Q: What surface of the target does this nanobody cover?

A: It covers a mostly helical face of the HPr-rel-A system PqqD family peptide chaperone from Thioalkalivibrio, along with nearby loops and a short stretch of strand. All structures and binding effects here are computed, and none has been tested experimentally.

Q: The target sequence is: MSRRRWQRTDGLQQRTLGQECVVFHPGAGTTHLLTPAAAALMDGLAKGVAMDEAALARHLGLSEKDAEAELGRWLSSLQTADLIREHP

The starting nanobody is: QLQLVESGGGLVQAGGSMRLSCAASGSITSKYMGWHRQAPGKQRELVAAILGESTYYDDSVKGRFTISRDNTKNTVYLQMNSLKVEDTAVYYCARLNFFGSDPDYWGQGTQVTVSS

Here is the predicted structure of the unmutated complex.
């Protein structure tokens, strides 16, 4: 798994409505619907907290094998939407 | 292409139990899997989801339904206890996307009917 550390983008506004999680990115002016698993990932990246893939996998309850198979693609999707950024 | 086939639906009295199975034609290891249901005249709604060991449940079914999986059999289960008439719906197995709203694949659905 990658050693890169990820952090939540500053200034996001998140609200849970029933089975949906809505995230507003005021800097980009975008609104995103997150699945429960994506919302859980975003919750793991509390403000000022950076996690690598192994830490995120543990947070999501994924084995290392499952995380190696899928987590990179999930992180790339969130990064493309600017909901997460690579930690310096 | 992944095919998902549900089974185990049928008629059950209120207060009863039922277990649904979803057989996948390929590996579901590491995949985000879920059950939706659609009652007559209603939109399809997510009922439960599983990713690795993590589970999600809609508030209306928490404490009554349990989602589980057997990766060696490529099968997802939904154990439904304390069934209510309001649980009457077609239940669909799905492979969920992590980000975005629509599942990648849907099963054909299995009818669950709860009588009072």
């Amino acid at each position: 798994m990658s050693r890169r550390r990820w952090q939540r983008t500053d200034g996001l506004q998140q609200r849970t409505l029933g089975q949906e999680c809505v995230v507003f990115h005021p800097g980009a002016g975008t609104t995103h619907l997150l699945t429960p698993a994506a919302a859980a990932l975003m919750d793991g990246l509390a403000k000022g907290v950076a996690m690598d893939e192994a830490a995120l996998a543990r947070h999501l309850g994924l084995s290392e094998k499952d995380a190696e198979a899928e987590l990179g693609r999930w992180l790339s999707s969130l990064q493309t939407a600017d909901l997460i950024r690579e930690h310096p | 292409q992944l095919q998902l086939v549900e089974s185990g639906g049928g008629l059950v009295q209120a207060g009863g139990s039922m277990r649904l199975s979803c057989a996948a034609s390929g590996s579901i290891t590491s995949k985000y899997m879920g059950w939706h249901r659609q009652a007559p005249g209603k939109q399809r709604e997510l009922v439960a989801a599983i990713l690795g060991e993590s589970t999600y449940y809609d508030d209306s079914v928490k404490g009554r339904f349990t989602i589980s999986r057997d990766n060696t059999k490529n099968t997802v289960y939904l154990q439904m206890n304390s069934l209510k008439v309001e649980d009457t719906a077609v239940y669909y197995c799905a492979r969920l996307n992590f980000f975005g709203s629509d599942p990648d694949y849907w099963g054909q659905g299995t009818q669950v009917t709860v009588s009072s």

Numbering is sequential along each chain, with no antibody scheme, and each round alters the template, the best design so far. What do S30→F in CDR1 and G52→E in CDR2 do?

A: Predicted affinity is far lower. Binder S30 originally hydrogen-bonds to target D66, and G52 grazes target G61, L62 and D66. The variant has no reliable pose, so crowding or repulsion near D66 is only an inference.

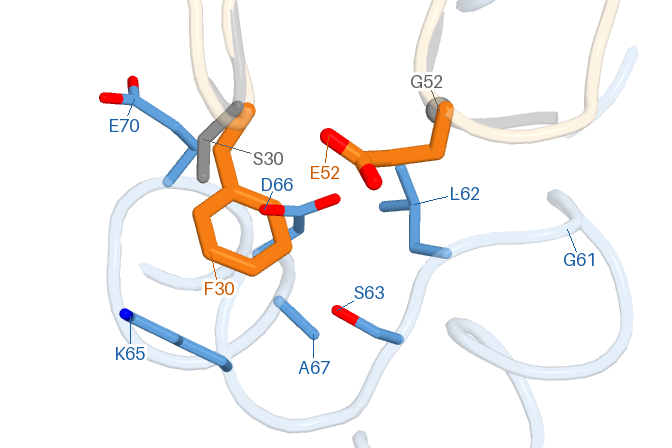
S30→F and G52→E are overlaid on the earlier pose near target G61, L62 and D66, with old side chains gray, new ones orange and target residues blue. Dashes in these pictures mark polar contacts in a single prediction; the description keeps to bonds found in a majority of the models.

Q: What about F98→S in CDR3?

A: It is predicted to be harmful. The phenylalanine rests against target A37, A38, L41, W74 and L78, while its backbone hydrogen-bonds to T35. Serine is probably too small and polar for this hydrophobic patch, and no dependable pose emerges.

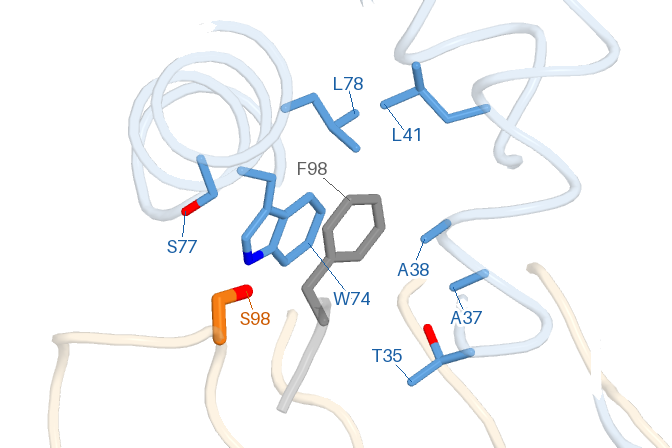
F98→S is overlaid on the earlier pose beside target L41, W74 and L78.

Q: How do T29→S, S54→F and D58→H fare?

A: They outperform the start in silico and become the template. F54 trades serine's hydrogen bond to the target L60 backbone for packing on P36, A37 and A40, a nonpolar surface suited to a ring. H58 settles against target Q19, while position 29 still only skims target D66. Binder S30 moves its hydrogen bond from target D66 to E70, and Y56 replaces L46 in bonding to target Q19. The added packing plausibly helps, but no substitution is isolated.

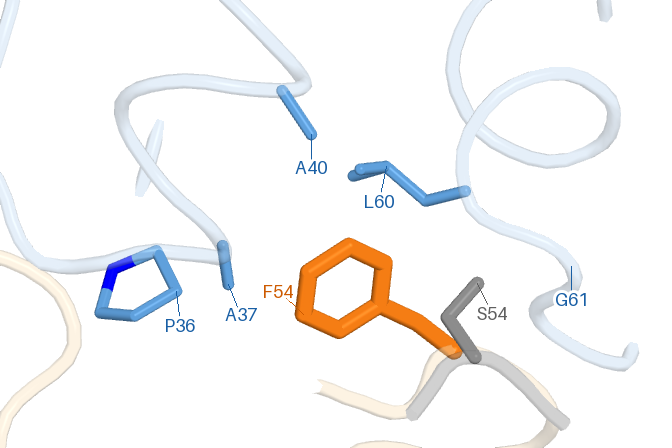
S54→F is shown with target P36, A37, A40 and L60.

Q: And S30→K, L51→Y and Y57→N?

A: The result is a much poorer predicted binder, with no trustworthy pose. In the template, S30 contacts target D66 and E70, L51 leans on target L62 and W74, and Y57 makes no steady contact. Larger side chains at 30 and 51 may not fit.

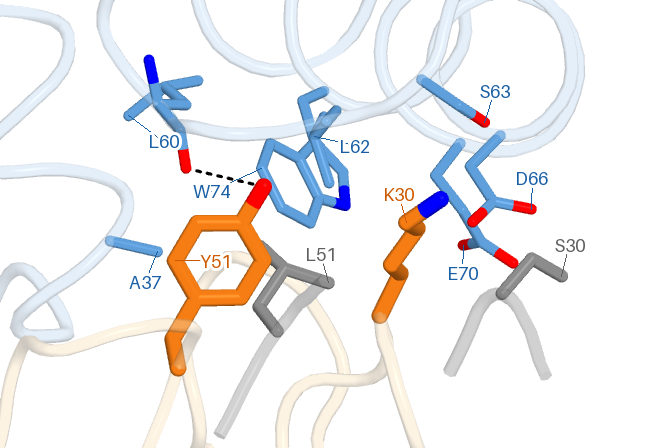
L51→Y and S30→K appear near target L62, D66, E70 and W74.

Q: What happens with S30→T and Y32→F?

A: They are predicted to diminish binding sharply. Binder S30 bonds to target E70, while Y32 lies against target T35 and A37 and bonds to the A37 backbone. Threonine adds a branch and phenylalanine lacks the hydroxyl. With the new pose uncertain, either could matter.

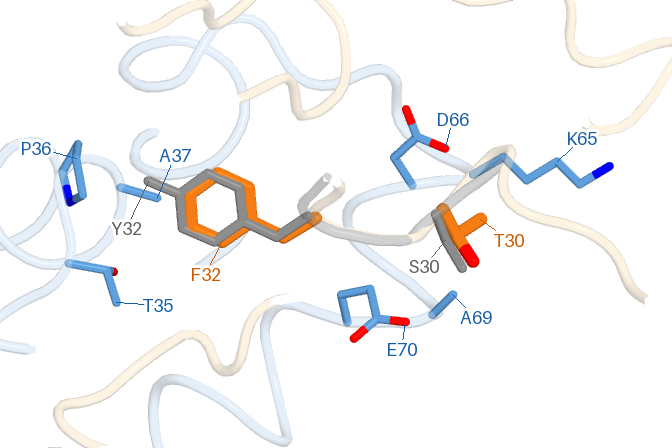
S30→T and Y32→F are drawn with target T35, A37, D66 and E70.

Q: What of S30→M, K31→Y and G52→H?

A: They underperform badly in silico, and the variant cannot be placed reliably. Tyrosine cannot reproduce K31's salt bridge to target E70, methionine lacks S30's hydroxyl, and histidine adds bulk where glycine lies near the target. Each may contribute.

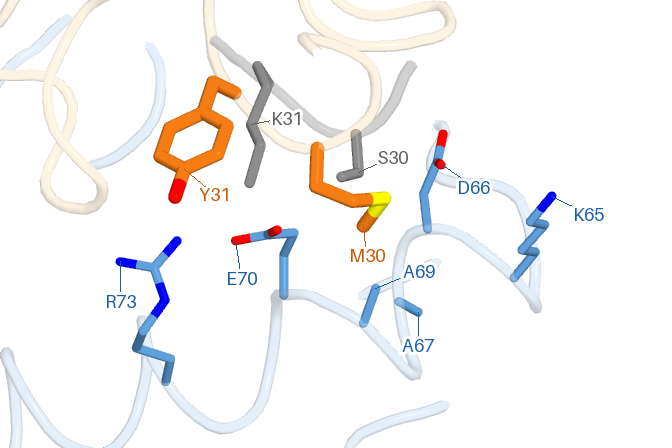
S30→M and K31→Y are overlaid on the earlier pose near target D66, E70 and R73.

Q: How does the round with H58→D, F98→P and F99→L go?

A: Predicted affinity is lower. P98 keeps backbone bonding to target T35 but packs only against W74. F99 spans target H32, L34, S77, L78, A81 and L83, whereas leucine reaches just S77 and L78. Binder D58 hydrogen-bonds to target Q19, and R95 replaces K31 in the salt bridge to target E70. These gains apparently fail to offset the reduced hydrophobic cover.

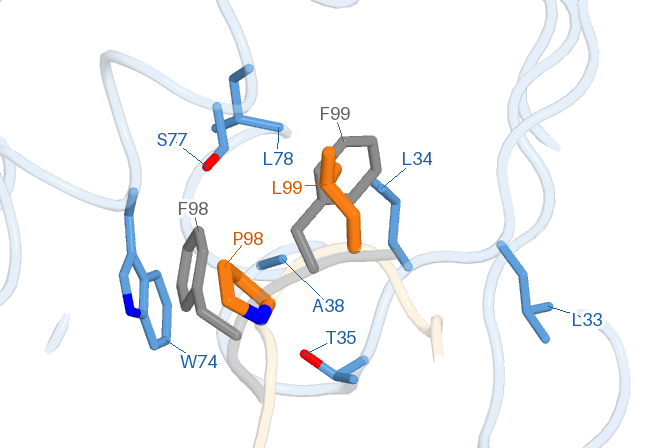
F99→L and F98→P are shown with target T35, W74, S77 and L78.

Q: And Y32→F, E53→G and F99→L together?

A: They are predicted to be very harmful, leaving no clear pose. Binder Y32 loses its hydroxyl and F99 its broad ring. E53 bonds to target G61 backbone to backbone, which glycine could also do, though it may loosen the loop. These effects cannot be separated.

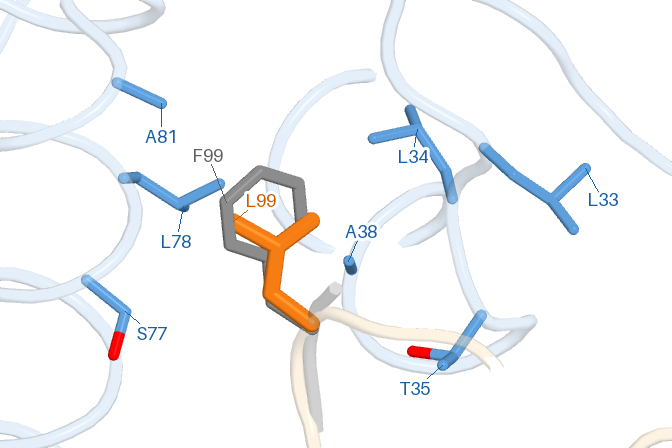
F99→L appears beside target L34, S77, L78 and A81.

Q: What comes of Y56→I, N97→H and F99→T?

A: Predicted affinity falls steeply. In the template, Y56 bonds to target Q19 and packs against P36, while N97 only brushes target T35. Isoleucine cannot make that side-chain bond, and threonine probably covers little of F99's patch, but the new contacts are unresolved.

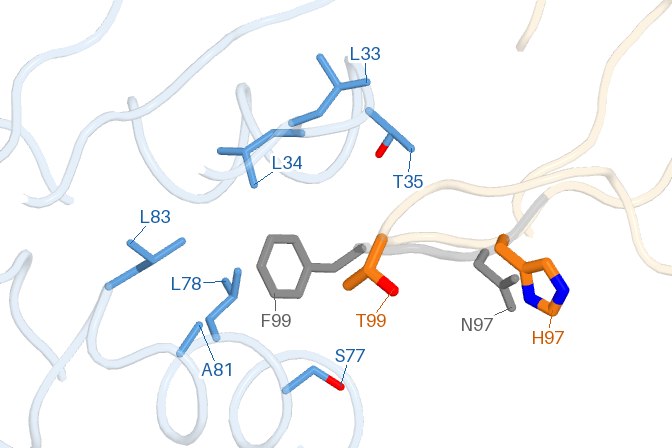
F99→T and N97→H are drawn near target L34, T35, L78 and L83.

Q: What does K31→R do alone?

A: It gives a poorer predicted binder. Arginine keeps the salt bridge to target E70 and adds packing there, but remains near the like charge of target R73. Binder S30 loses its packing on E70 and Y56 its bond to target Q19, so the larger group may nudge the interface out of position.

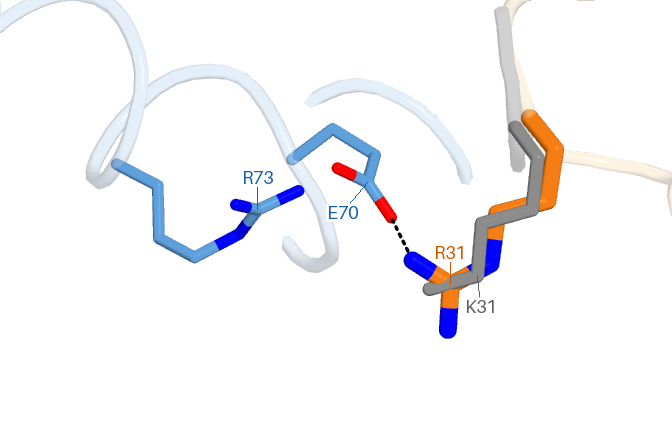
K31→R is shown with target E70 and R73.

Q: And G100→T in CDR3?

A: It is predicted to boost binding greatly and joins the template. Its own contacts hardly explain this, since glycine grazes target L33 and threonine grazes T35. Elsewhere, binder F99 gains packing on target W74, E53 gains a backbone bond to target L60, and S30 shifts from target D66 and E70 to A67. Threonine may restrain the loop in a shape that seats better.

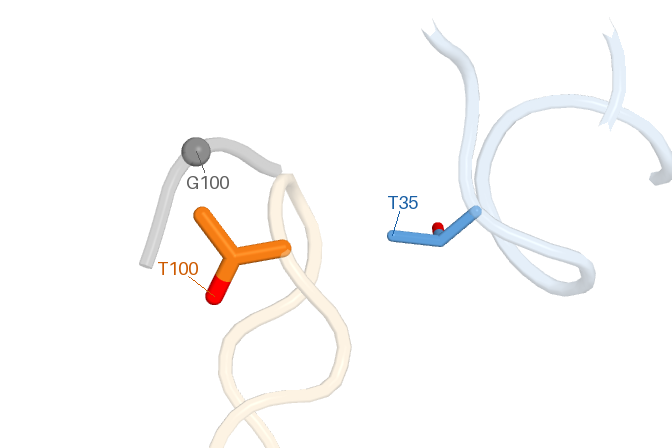
G100→T appears beside target T35, with the old binder overlaid on the new pose.

Q: How does F98→V compare?

A: It underperforms in silico. Valine keeps the backbone bond to target T35 and the packing on A37, A38 and W74, but misses L41. Binder Y56 also loses its bond to target Q19, although S29 and F99 gain contacts. Reach seems to matter here as well as hydrophobicity.

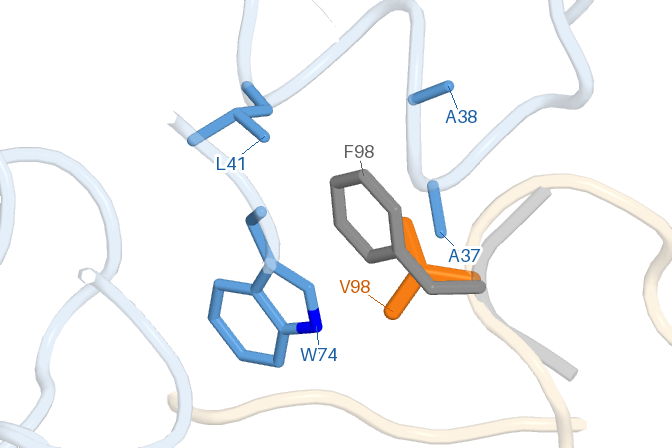
F98→V is drawn with target A37, A38, L41 and W74.

Q: What about S29→R, Y32→K and Y56→R?

A: This is a far poorer predicted binder, without a settled pose. Binder S29 is peripheral, but Y32 covers target A37 and Y56 contacts target Q19 and P36. Flexible, charged side chains probably suit the nonpolar P36 and A37 less well than rings do.

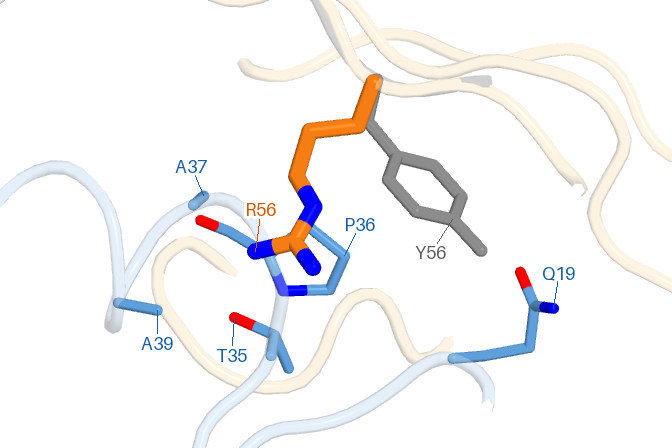
Y56→R is overlaid on the earlier pose near target Q19 and P36.

Q: What does Y32→F do by itself?

A: It is predicted to be strongly harmful. Both rings pack on target A37. Binder S30 loses target A67, while E53 and F54 gain backbone bonds to target G61 and L60, so the contacts do not explain the drop. Y32's bond to the target A37 backbone in earlier designs suggests a role for the hydroxyl, though this template does not show that bond.

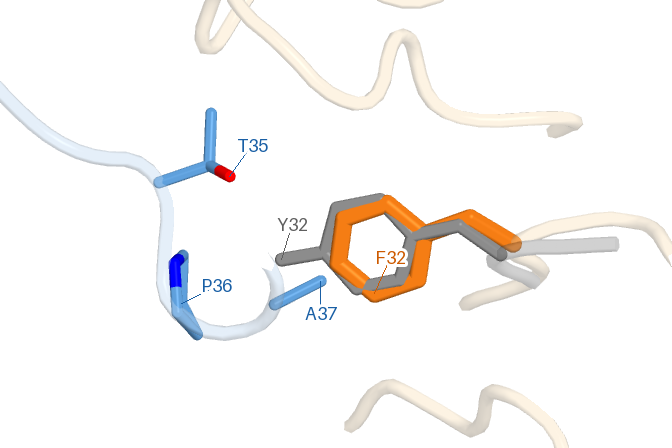
Y32→F is shown beside target T35, P36 and A37.

Q: And Y32→F with H58→D and S101→Y?

A: Predicted affinity is again much lower. Y101 extends serine's contact with target T35 to L33 and L34, and F32 touches target T35 as well as A37. Position 58 loses its faint contact with target Q19, and S30 leaves target A67. Y32→F could account for the decline, leaving Y101's value unknown.

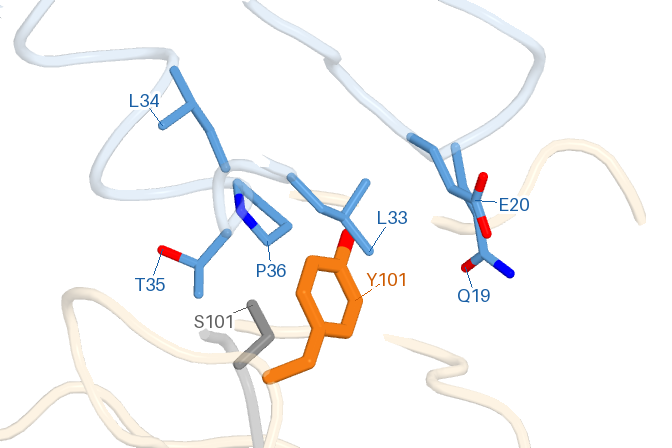
S101→Y appears near target L33, L34 and T35, with the old binder overlaid on the new pose.

Q: How do Y57→Q and F99→Y fare?

A: They are predicted to be helpful and are carried forward. In the template, F99 lies on target W74 and S77, whereas tyrosine lies on S77 and L78 and hydrogen-bonds to target H32. Position 57 has no steady contact either way. Binder S29 and S30 engage target D66, and Y32 regains its bond to the target A37 backbone. The new hydroxyl plausibly suits the patch's polar rim, though Q57 may act indirectly.

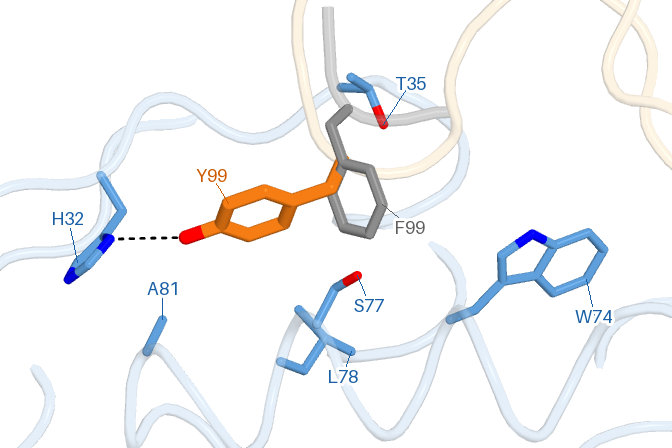
F99→Y is drawn with target H32, W74, S77 and L78.

Q: What about F98→Y?

A: It is predicted to diminish binding severely, and no convincing pose remains. F98 sits among target A37, A38, L41, W74 and L78, where a hydroxyl probably finds neither room nor a partner.

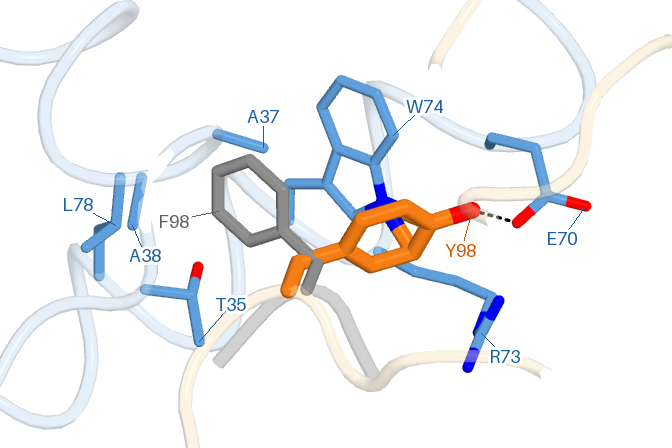
F98→Y is shown among target A37, A38, W74 and L78.

Q: And Y32→L with G52→F?

A: The pair underperforms heavily in silico. Leucine cannot supply Y32's hydrogen bond to the target A37 backbone, and a ring at 52 may collide with target L60, G61 and L62, which glycine just skirts. The pose is too uncertain to confirm either.

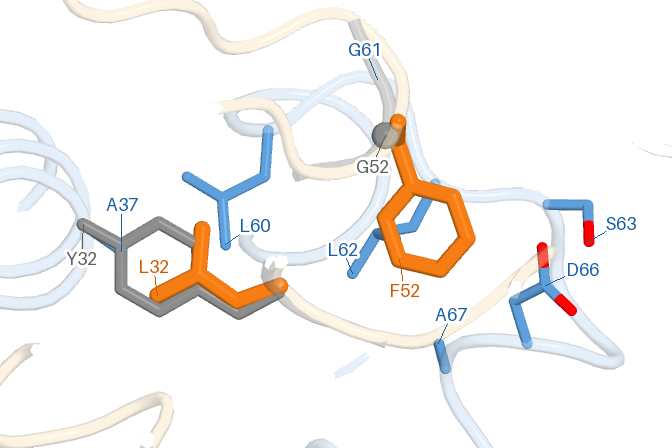
G52→F and Y32→L are overlaid on the earlier pose near target A37, G61 and L62.

Q: Which design ranks best overall?

A: The one carrying T29→S, S54→F, Y57→Q, D58→H, F99→Y and G100→T. It is a far better predicted binder than the start, with a confidently modeled interface.

Its sequence is: QLQLVESGGGLVQAGGSMRLSCAASGSISSKYMGWHRQAPGKQRELVAAILGEFTYQHDSVKGRFTISRDNTKNTVYLQMNSLKVEDTAVYYCARLNFYTSDPDYWGQGTQVTVSS

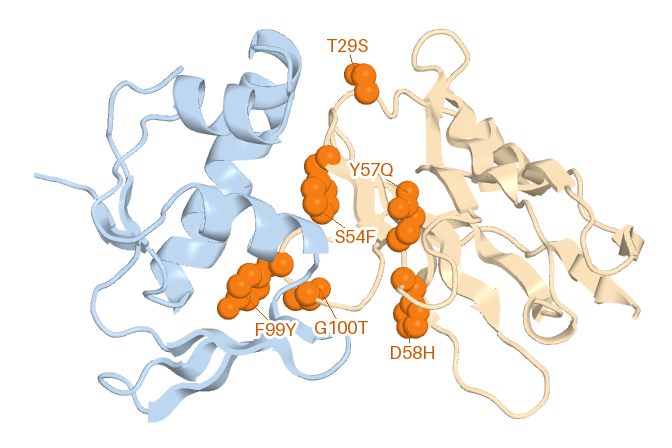
The whole final complex shows the target pale blue, the binder pale orange and side chains that differ from the start as orange spheres.

Q: What does this target want from a binder?

A: The predictions favor aromatic rings matched to their surroundings. In CDR3, that means phenylalanine at 98 against target L41, W74 and L78, and tyrosine at 99 reaching target H32, followed by threonine rather than glycine at 100. Binder Y32, F54 and Y56 cover the target helix around P36 and A37, with the tyrosines bonding to the A37 backbone and Q19. Lysine at 31 pairs with target E70.

They disfavor serine, valine or tyrosine at 98, arginine at 31 and removal of the hydroxyl at 32. Keeping binder positions 30 and 52 small also looks prudent, though that evidence comes only from combined substitutions.